The target was the resolvase/invertase-type recombinase catalytic domain of protein uvp1 from Escherichia coli.

Target sequence: MIIGYARKSTHLQDVTHQVDELTKAGCEQIYHEQISRGGSKRAKNGAPELENCLKALREGDTLVVWALDRLGGSLSQVITLLDDLKKRGITFIAIKDRIDTSAPVIGEIYTHLMAIFSNFERNRNIERTRSGLAAARARG

Starting minibinder sequence: MTLKELIKKALEETVEEEGLEGKEIISPEEGDAFSEEYERRHLKLLKENNIPAPEAIASIMAFVVRMMFRESGGNYREVVNLLLKVLSQ

The two are predicted to dock like this:
């Protein structure tokens, strides 16, 4: 089954454009996030339609999005989701980015992506704790 | 050449081309431009080396580079040094 997912980025028309492109790509069902009411901060945590989409996906299905950044707002979210889709046997396509993960070589790039990401997270954590480390040394 | 070596080579060529090595912090526009040039060079190298799915690989890696610049607050030296370190193992 070919399932599409759309998520607002910065503009309301962006979701409409995504739905049009997903329809052209042959998506049989399209999940899309709706604007949270009242400017609620739930929208920043809110990917309830992505969760529904992921629950509907089965091994052998294809998930189609407009671009990689529609999967999440952070490198962590996107990389983790790509890895999960690979483990579940789900093909991923990003139209704008021209990504199609059906090629076996994509498995090789995941090793490098995880290594890069792990080191990137470690560096950010080190920067956050350097003043805390200095305080701990002063006490100990 | 291996996929890892091609990823690294494209990065090294882009570092030389963009002339940003003296900067610690780059603008979002500079980060995006770097990532676009990296994608272009990487794609070329992948095709020249007959790597399957070269567009997908180049797009994924350009996304990673772009997001690392954005999430580091444009810390050019940190991002480039980390990428080269990981890819040189």
């Amino acid at each position: 089954m070919i399932i599409g997912y759309a998520r607002k980025s910065t503009h309301l028309q962006d979701v409409t454009h995504q739905v049009d492109e997903l329809t052209k790509a042959g998506c049989e069902q399209i999940y899309h996030e709706q604007i949270s009411r009242g400017g609620s901060k739930r929208a920043k945590n809110g990917a309830p339609e992505l969760e529904n989409c992921l629950k509907a996906l089965r091994e052998g299905d294809t998930l189609v999005v407009w671009a990689l950044d529609r999967l999440g707002g952070s490198l962590s979210q996107v990389i983790t989701l790509l890895d999960d889709l690979k483990k579940r046997g789900i093909t991923f396509i990003a139209i704008k980015d021209r990504i199609d993960t059906s090629a076996p070589v994509i498995g090789e790039i995941y090793t490098h992506l995880m290594a890069i990401f792990s080191n990137f997270e470690r560096n950010r954590n080190i920067e956050r704790t350097r003043s805390g480390l200095a305080a701990a040394r002063a006490r100990g | 050449m291996t996929l890892k070596e091609l990823i690294k080579k494209a990065l090294e060529e882009t570092v030389e081309e963009e002339g940003l090595e003296g900067k610690e912090i780059i603008s979002p526009e500079e980060g995006d431009a770097f990532s676009e040039e990296y994608e272009r060079r990487h794609l070329k190298l992948l095709k020249e080396n007959n790597i399957p799915a070269p567009e997908a690989i180049a797009s994924i890696m350009a996304f990673v580079v772009r997001m690392m610049f954005r999430e580091s607050g444009g810390n050019y030296r940190e991002v480039v040094n980390l990428l080269l370190k990981v890819l040189s193992q």

All structures and binding outcomes described here were predicted by computation, and none was measured.

The first step combined Ile57→Val and Ser72→Thr in the binder's helix 3, and predicted affinity was higher. Ile57 had touched target Val105 and Ile109, whereas the shorter valine reached only Ile109. Ser72 had merely grazed target Phe120, but threonine rested against it. The added methyl group may have improved packing on that ring, although neither change was tested alone. This design became the template, the best so far and the basis for further changes.

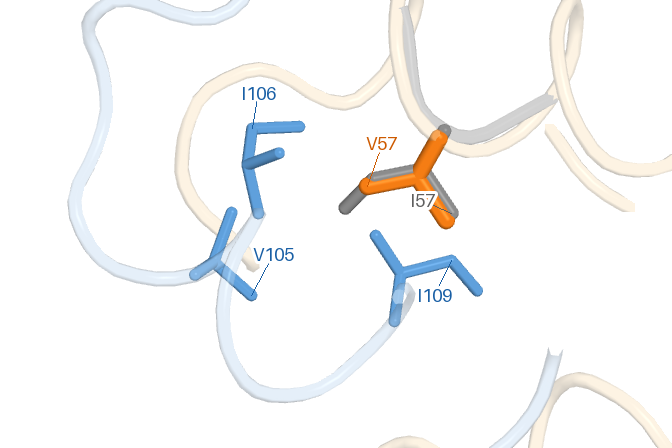
Ile57→Val is shown near target Val105, Ile106 and Ile109, with the old side chain gray, the new one orange and target residues blue. These views use one predicted model apiece and draw its polar contacts as dashes; some don't hold up in repeat predictions, and the text doesn't count them.

Ile60→Tyr and Phe63→Val, also in helix 3, gave a much lower predicted affinity. Tyrosine kept the isoleucine's contacts with target Ile99 and Leu113 and added Thr101. Phe63 had spanned target Leu68, Asp69, Leu75 and Val78, but valine met only Leu68 and Asp97, and the binder shifted on the target. A small side chain probably left this largely nonpolar patch underfilled, though the bulkier tyrosine may have contributed. The template was retained.

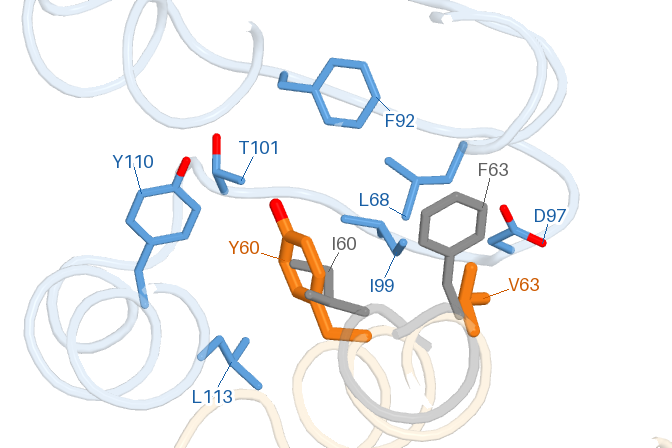
Ile60→Tyr and Phe63→Val are shown among target residues including Leu68, Asp97, Ile99 and Leu113.

Glu39→Gly, alone in helix 2, was expected to help. Neither residue made a lasting contact with the target, and the only new feature, binder Glu78 approaching the similarly charged target Glu127, did not explain the gain. Gly39 joined the template.

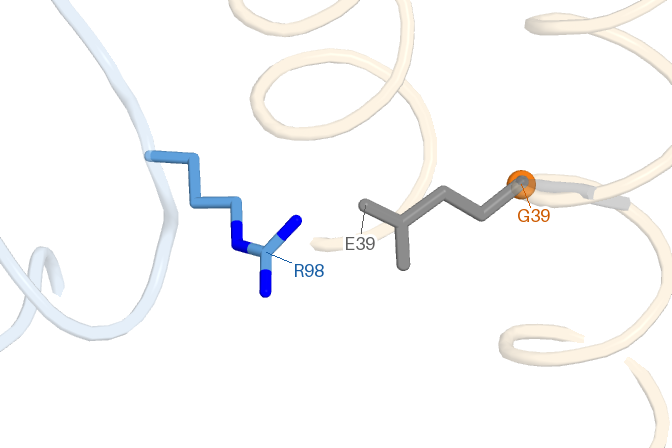
Glu39→Gly is shown with target Arg98.

With Met68→Leu in helix 3 and Leu82→Thr in helix 4, predicted affinity was essentially unchanged. Position 68 traded target Ile116 for Leu75 while staying against Phe120. Leu82 had lain against target Asn119, Phe120 and Asn123, of which threonine kept only Phe120. The changes could have been individually neutral or could have offset each other, and the pair was not adopted.

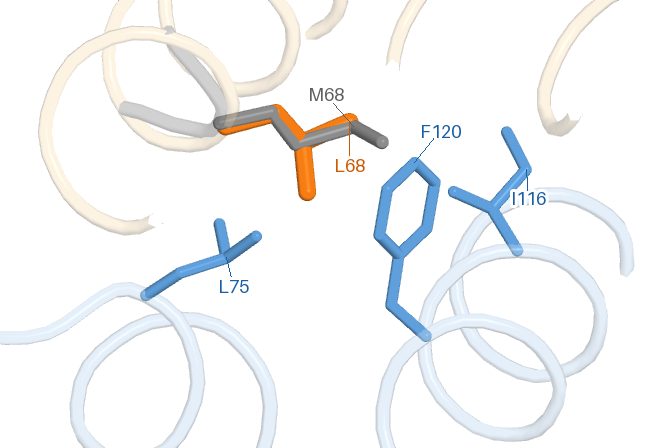
Met68→Leu appears beside target Leu75, Ile116 and Phe120.

The next step paired Thr72→Glu in helix 3 with Lys85→Trp in helix 4 and was expected to hurt severely. Glutamate preserved the threonine's contacts with target Phe120 and Arg124 and formed a salt bridge to the arginine. Lys85 had lacked a stable partner, while tryptophan reached target Asn119, Ala135 and Arg139 and hydrogen bonded to the Ala135 backbone. However, binder Ile7 and Met68 lost their hold on target Ile109 and Ile116, respectively. The new contacts may have cost more valuable hydrophobic packing, and both changes were dropped.

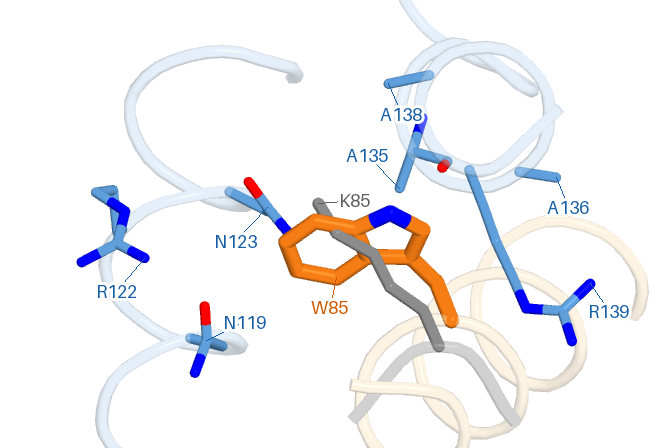
Lys85→Trp is drawn with target residues including Asn119, Ala135 and Arg139.

Ile7→Glu, in helix 1, sharply lowered predicted affinity. Isoleucine had sat against target Ile109 and His112, but with glutamate the binder could not be placed reliably. A carboxylate is costly to strip of water beside a hydrophobic side chain, which plausibly accounted for the loss. The template kept Ile7.

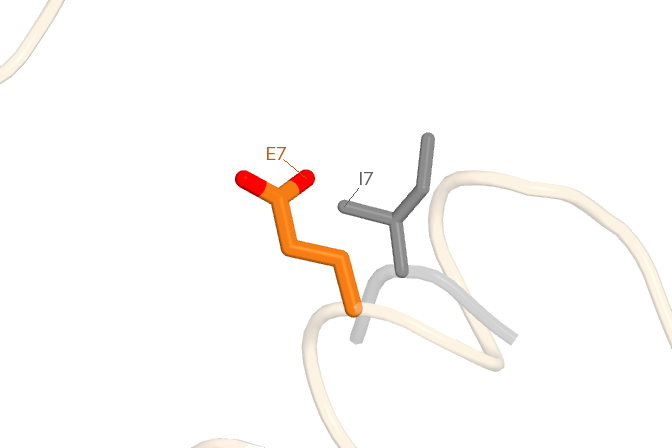
Ile7→Glu is shown with the old binder laid onto the new pose and no target residue near enough to draw.

Predicted affinity was higher after Arg70→Lys in helix 3 was combined with Leu82→Thr in helix 4. Neither arginine nor lysine at position 70 engaged the target consistently. Thr82 retained the leucine's contacts with target Asn119 and Phe120 and replaced simple packing against Asn123 with a hydrogen bond. A small hydroxyl-bearing residue may suit these amide neighbors, but that bond had been absent when Thr82 accompanied Leu68, so the gain could not be assigned to threonine alone. Both changes entered the template.

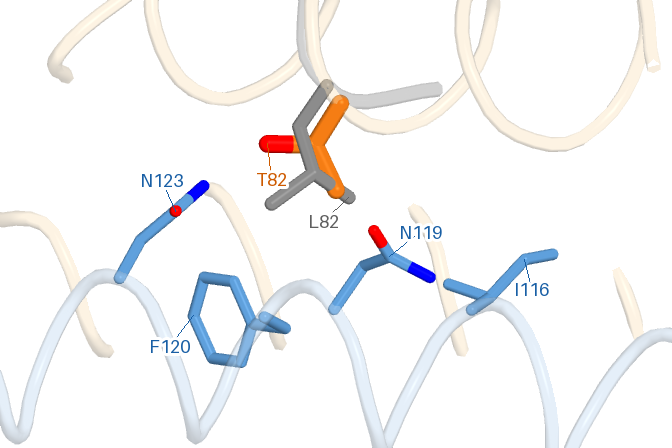
Leu82→Thr is shown with target Ile116, Asn119, Phe120 and Asn123.

On this updated template, Ile7→Glu was expected to hurt greatly. Here isoleucine had touched only target Ile109, and its replacement again left the binding arrangement uncertain. The same result in two backgrounds supported the inference that a negative charge was poorly tolerated at this position. The change was rejected.

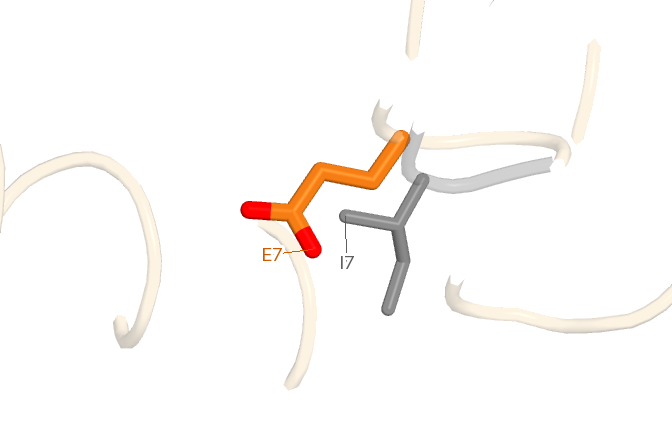
Ile7→Glu appears with the previous binder superimposed on the new pose, with no target residue within drawing range.

Phe63→Thr and Val64→Met, neighbors in helix 3, made predicted affinity far lower. Threonine stayed against target Leu68 and hydrogen bonded to Asp97, but gave up the ring's contacts with Asp69 and Val78. Val64 had touched target Leu75 and Leu113, whereas methionine reached Leu68, Leu75, Met114 and Phe117. The binder moved, and its Leu3 and Lys4 lost contacts in helix 1. New hydrogen bonding apparently could not make up for the rearranged packing, and the template stood.

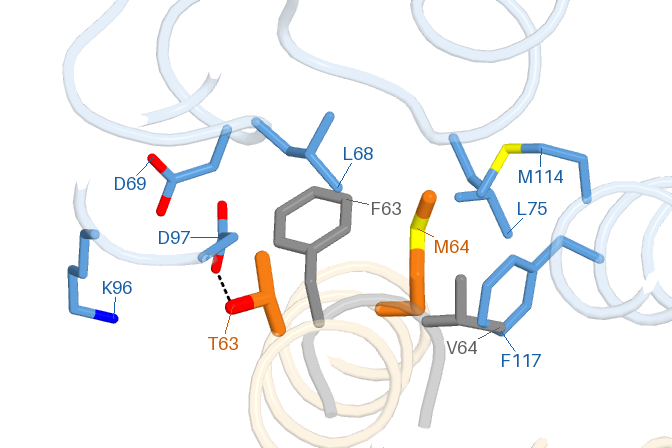
Phe63→Thr and Val64→Met are drawn among target residues including Leu68, Leu75, Asp97 and Phe117.

Two charge reversals, Lys47→Glu in helix 2 and Glu78→Lys in helix 4, were expected to hurt. Position 47 had no persistent target contact in either form. In the template, Glu78 formed a salt bridge with target Arg124, whereas lysine only brushed Asn123. Binder Thr82 also lost its interactions with target Phe120 and Asn123. Removing an acidic partner of the arginine was the likelier cause, though it was not isolated. Neither change was kept.

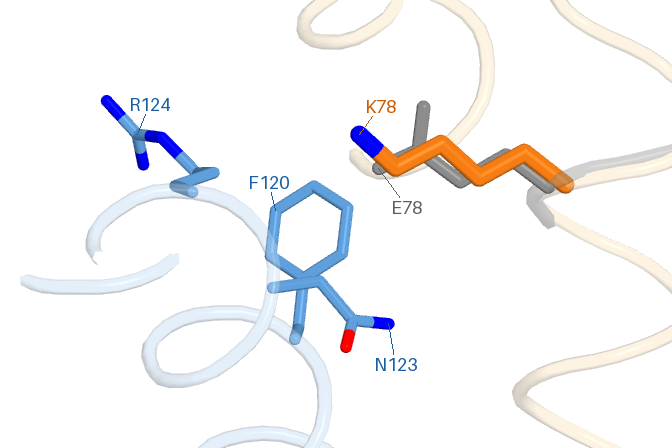
Glu78→Lys is shown near target Phe120, Asn123 and Arg124.

Predicted affinity fell steeply with Ser59→Tyr in helix 3 and Val86→Phe in helix 4. Ser59 had nestled against target Asp97 and Ile99, hydrogen bonding to the Asp97 backbone, while Val86 had fitted against target Ala115, Ile116 and Asn119. No dependable model of the new complex emerged. Either aromatic ring may have been too large for a site that had held a small residue, and the pair was discarded.

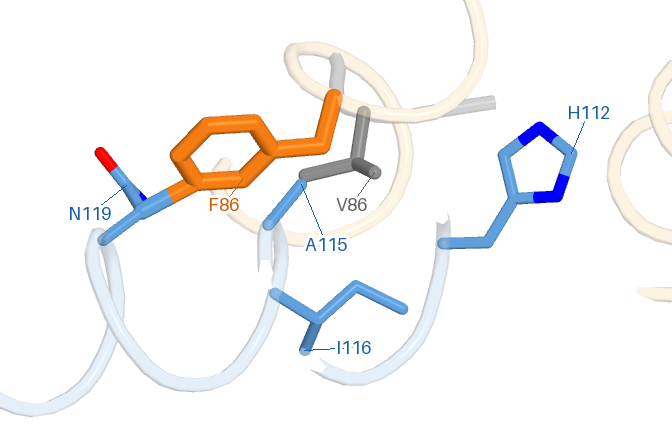
Val86→Phe appears with target His112, Ala115, Ile116 and Asn119.

Leu3→Trp in helix 1, together with Ile60→Leu in helix 3, was expected to hurt considerably. Position 3 exchanged target Glu108 for His112 while remaining on Ile109. Leu60 added target Tyr110 to the isoleucine's partners, Ile99 and Leu113. Meanwhile, binder Lys4, Ile7 and Ser59 came away from target His112, Ile109 and Ile99, respectively. The large indole or the altered branching at position 60 may have disturbed the fit of these neighbors. The template stayed as it was.

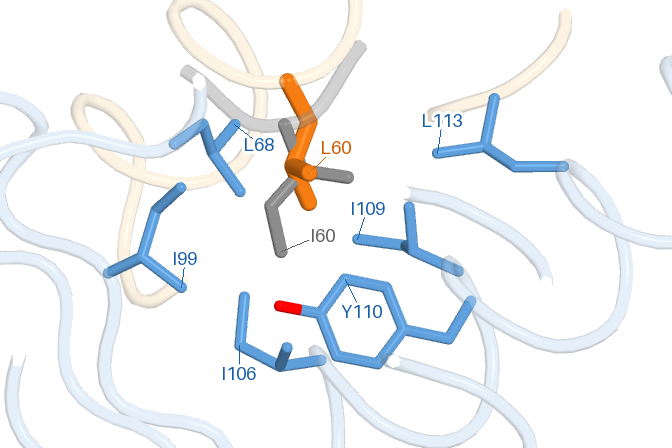
Ile60→Leu is shown among target residues including Ile99, Tyr110 and Leu113.

The step introducing Ile60→Phe and Phe63→Arg into helix 3 had a far lower predicted affinity. Phe60 extended beyond target Ile99 and Leu113 to Ile106 and Tyr110. Arg63 formed a salt bridge with target Asp97 but abandoned Leu68, Asp69 and Val78, and binder Ser59 lost its hydrogen bond to the target backbone. As with valine and threonine at position 63, loss of the ring's packing was a plausible cause, though a second change was present each time. Neither change was carried forward.

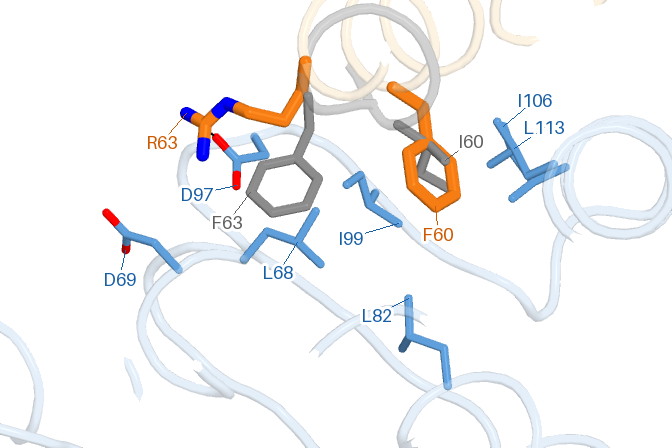
Ile60→Phe and Phe63→Arg are drawn with target residues including Leu68, Asp97, Ile99 and Ile106.

Ile7→Tyr, in helix 1, lowered predicted affinity. Tyrosine leaned on target His112 and hydrogen bonded to it, but left Ile109, the isoleucine's partner. Binder Leu3 and Met61 also lost touch with that target residue. Taken with the more damaging glutamate, this suggested that position 7 was better served by a compact nonpolar side chain. Ile7 remained.

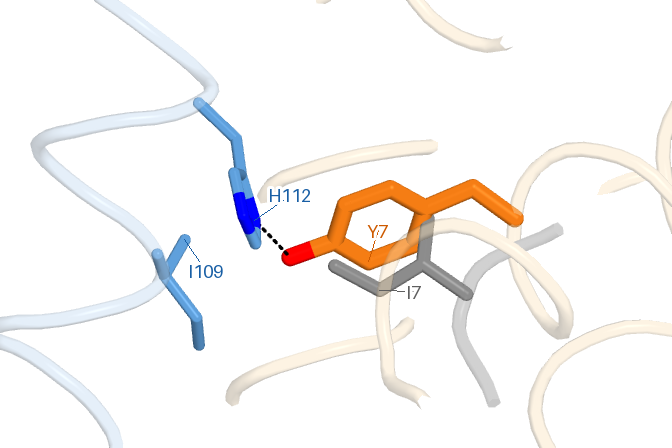
Ile7→Tyr is shown beside target Ile109 and His112.

Lys4→Arg in helix 1 and Val86→Leu in helix 4 were together expected to hurt badly. Lysine had lain against target His112, but arginine found no steady partner. Leucine kept the valine's contacts with target Ile116 and Asn119 while exchanging Ala115 for Phe120, and binder Leu3, Ile7 and Ser59 each lost packing. Both changes preserved chemical class, so shape probably mattered at one or both sites. The template was left unchanged.

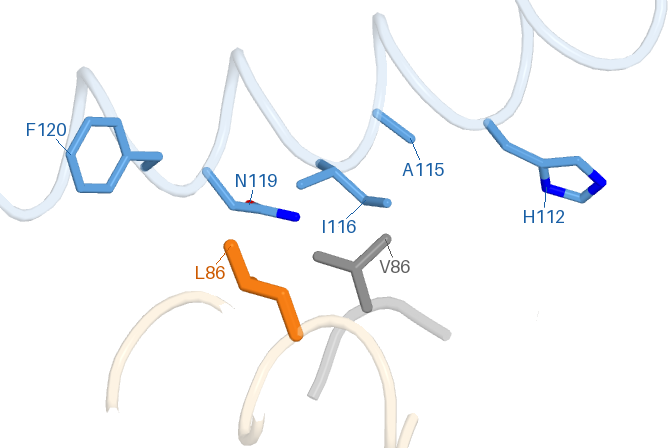
Val86→Leu appears among target residues including Ala115, Ile116, Asn119 and Phe120.

The best design overall was the template from the seventh step, carrying Glu39→Gly, Ile57→Val, Arg70→Lys, Ser72→Thr and Leu82→Thr. Its predicted affinity was much higher than that of the starting design, and its interface was modelled with confidence.

Final minibinder sequence: MTLKELIKKALEETVEEEGLEGKEIISPEEGDAFSEEYGRRHLKLLKENNIPAPEAVASIMAFVVRMMFKETGGNYREVVNTLLKVLSQ

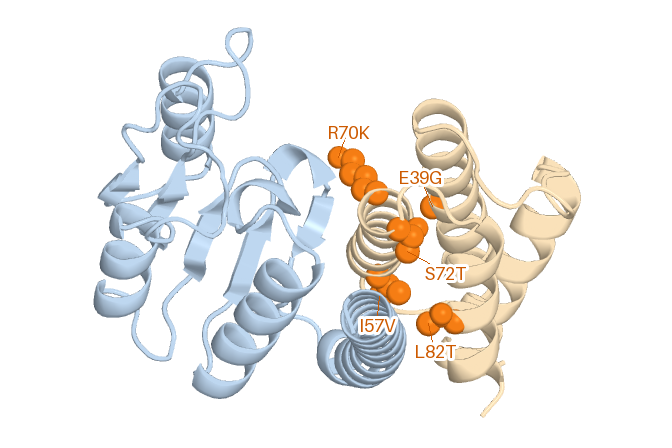
The whole final complex is shown with the target pale blue, the binder pale orange and side chains that differ from the start as orange spheres.

For this target, the predictions favored a closely fitted hydrophobic face on binder helix 3. It placed Ile60 against target Ile99 and Leu113, an aromatic Phe63 over target Leu68 and Val78, Val64 and Met67 against target Leu75, and Met68 against target Ile116 and Phe120. Nonpolar binder residues Leu3, Ile7, Val57 and Met61 surrounded target Ile109, while binder Lys4 lay along target His112 and a compact Val86 sat beside target Ala115. Polar binder residues were favored around this core: a small Ser59 bonding to the backbone of target Asp97, Glu71 bonding to that of target Leu75, an acidic Glu78 facing target Arg124, and threonines at 72 and 82 beside target Phe120. Gly39 was also favored, for reasons the contacts did not reveal.

The predictions disfavored glutamate or tyrosine at binder position 7. They also disfavored designs that removed the ring at 63, reshaped 60, reversed the charge at 78 or enlarged 3, 59, 85 or 86, although that evidence came from paired changes. A new salt bridge or hydrogen bond generally did not raise predicted affinity when existing hydrophobic packing was lost along the way.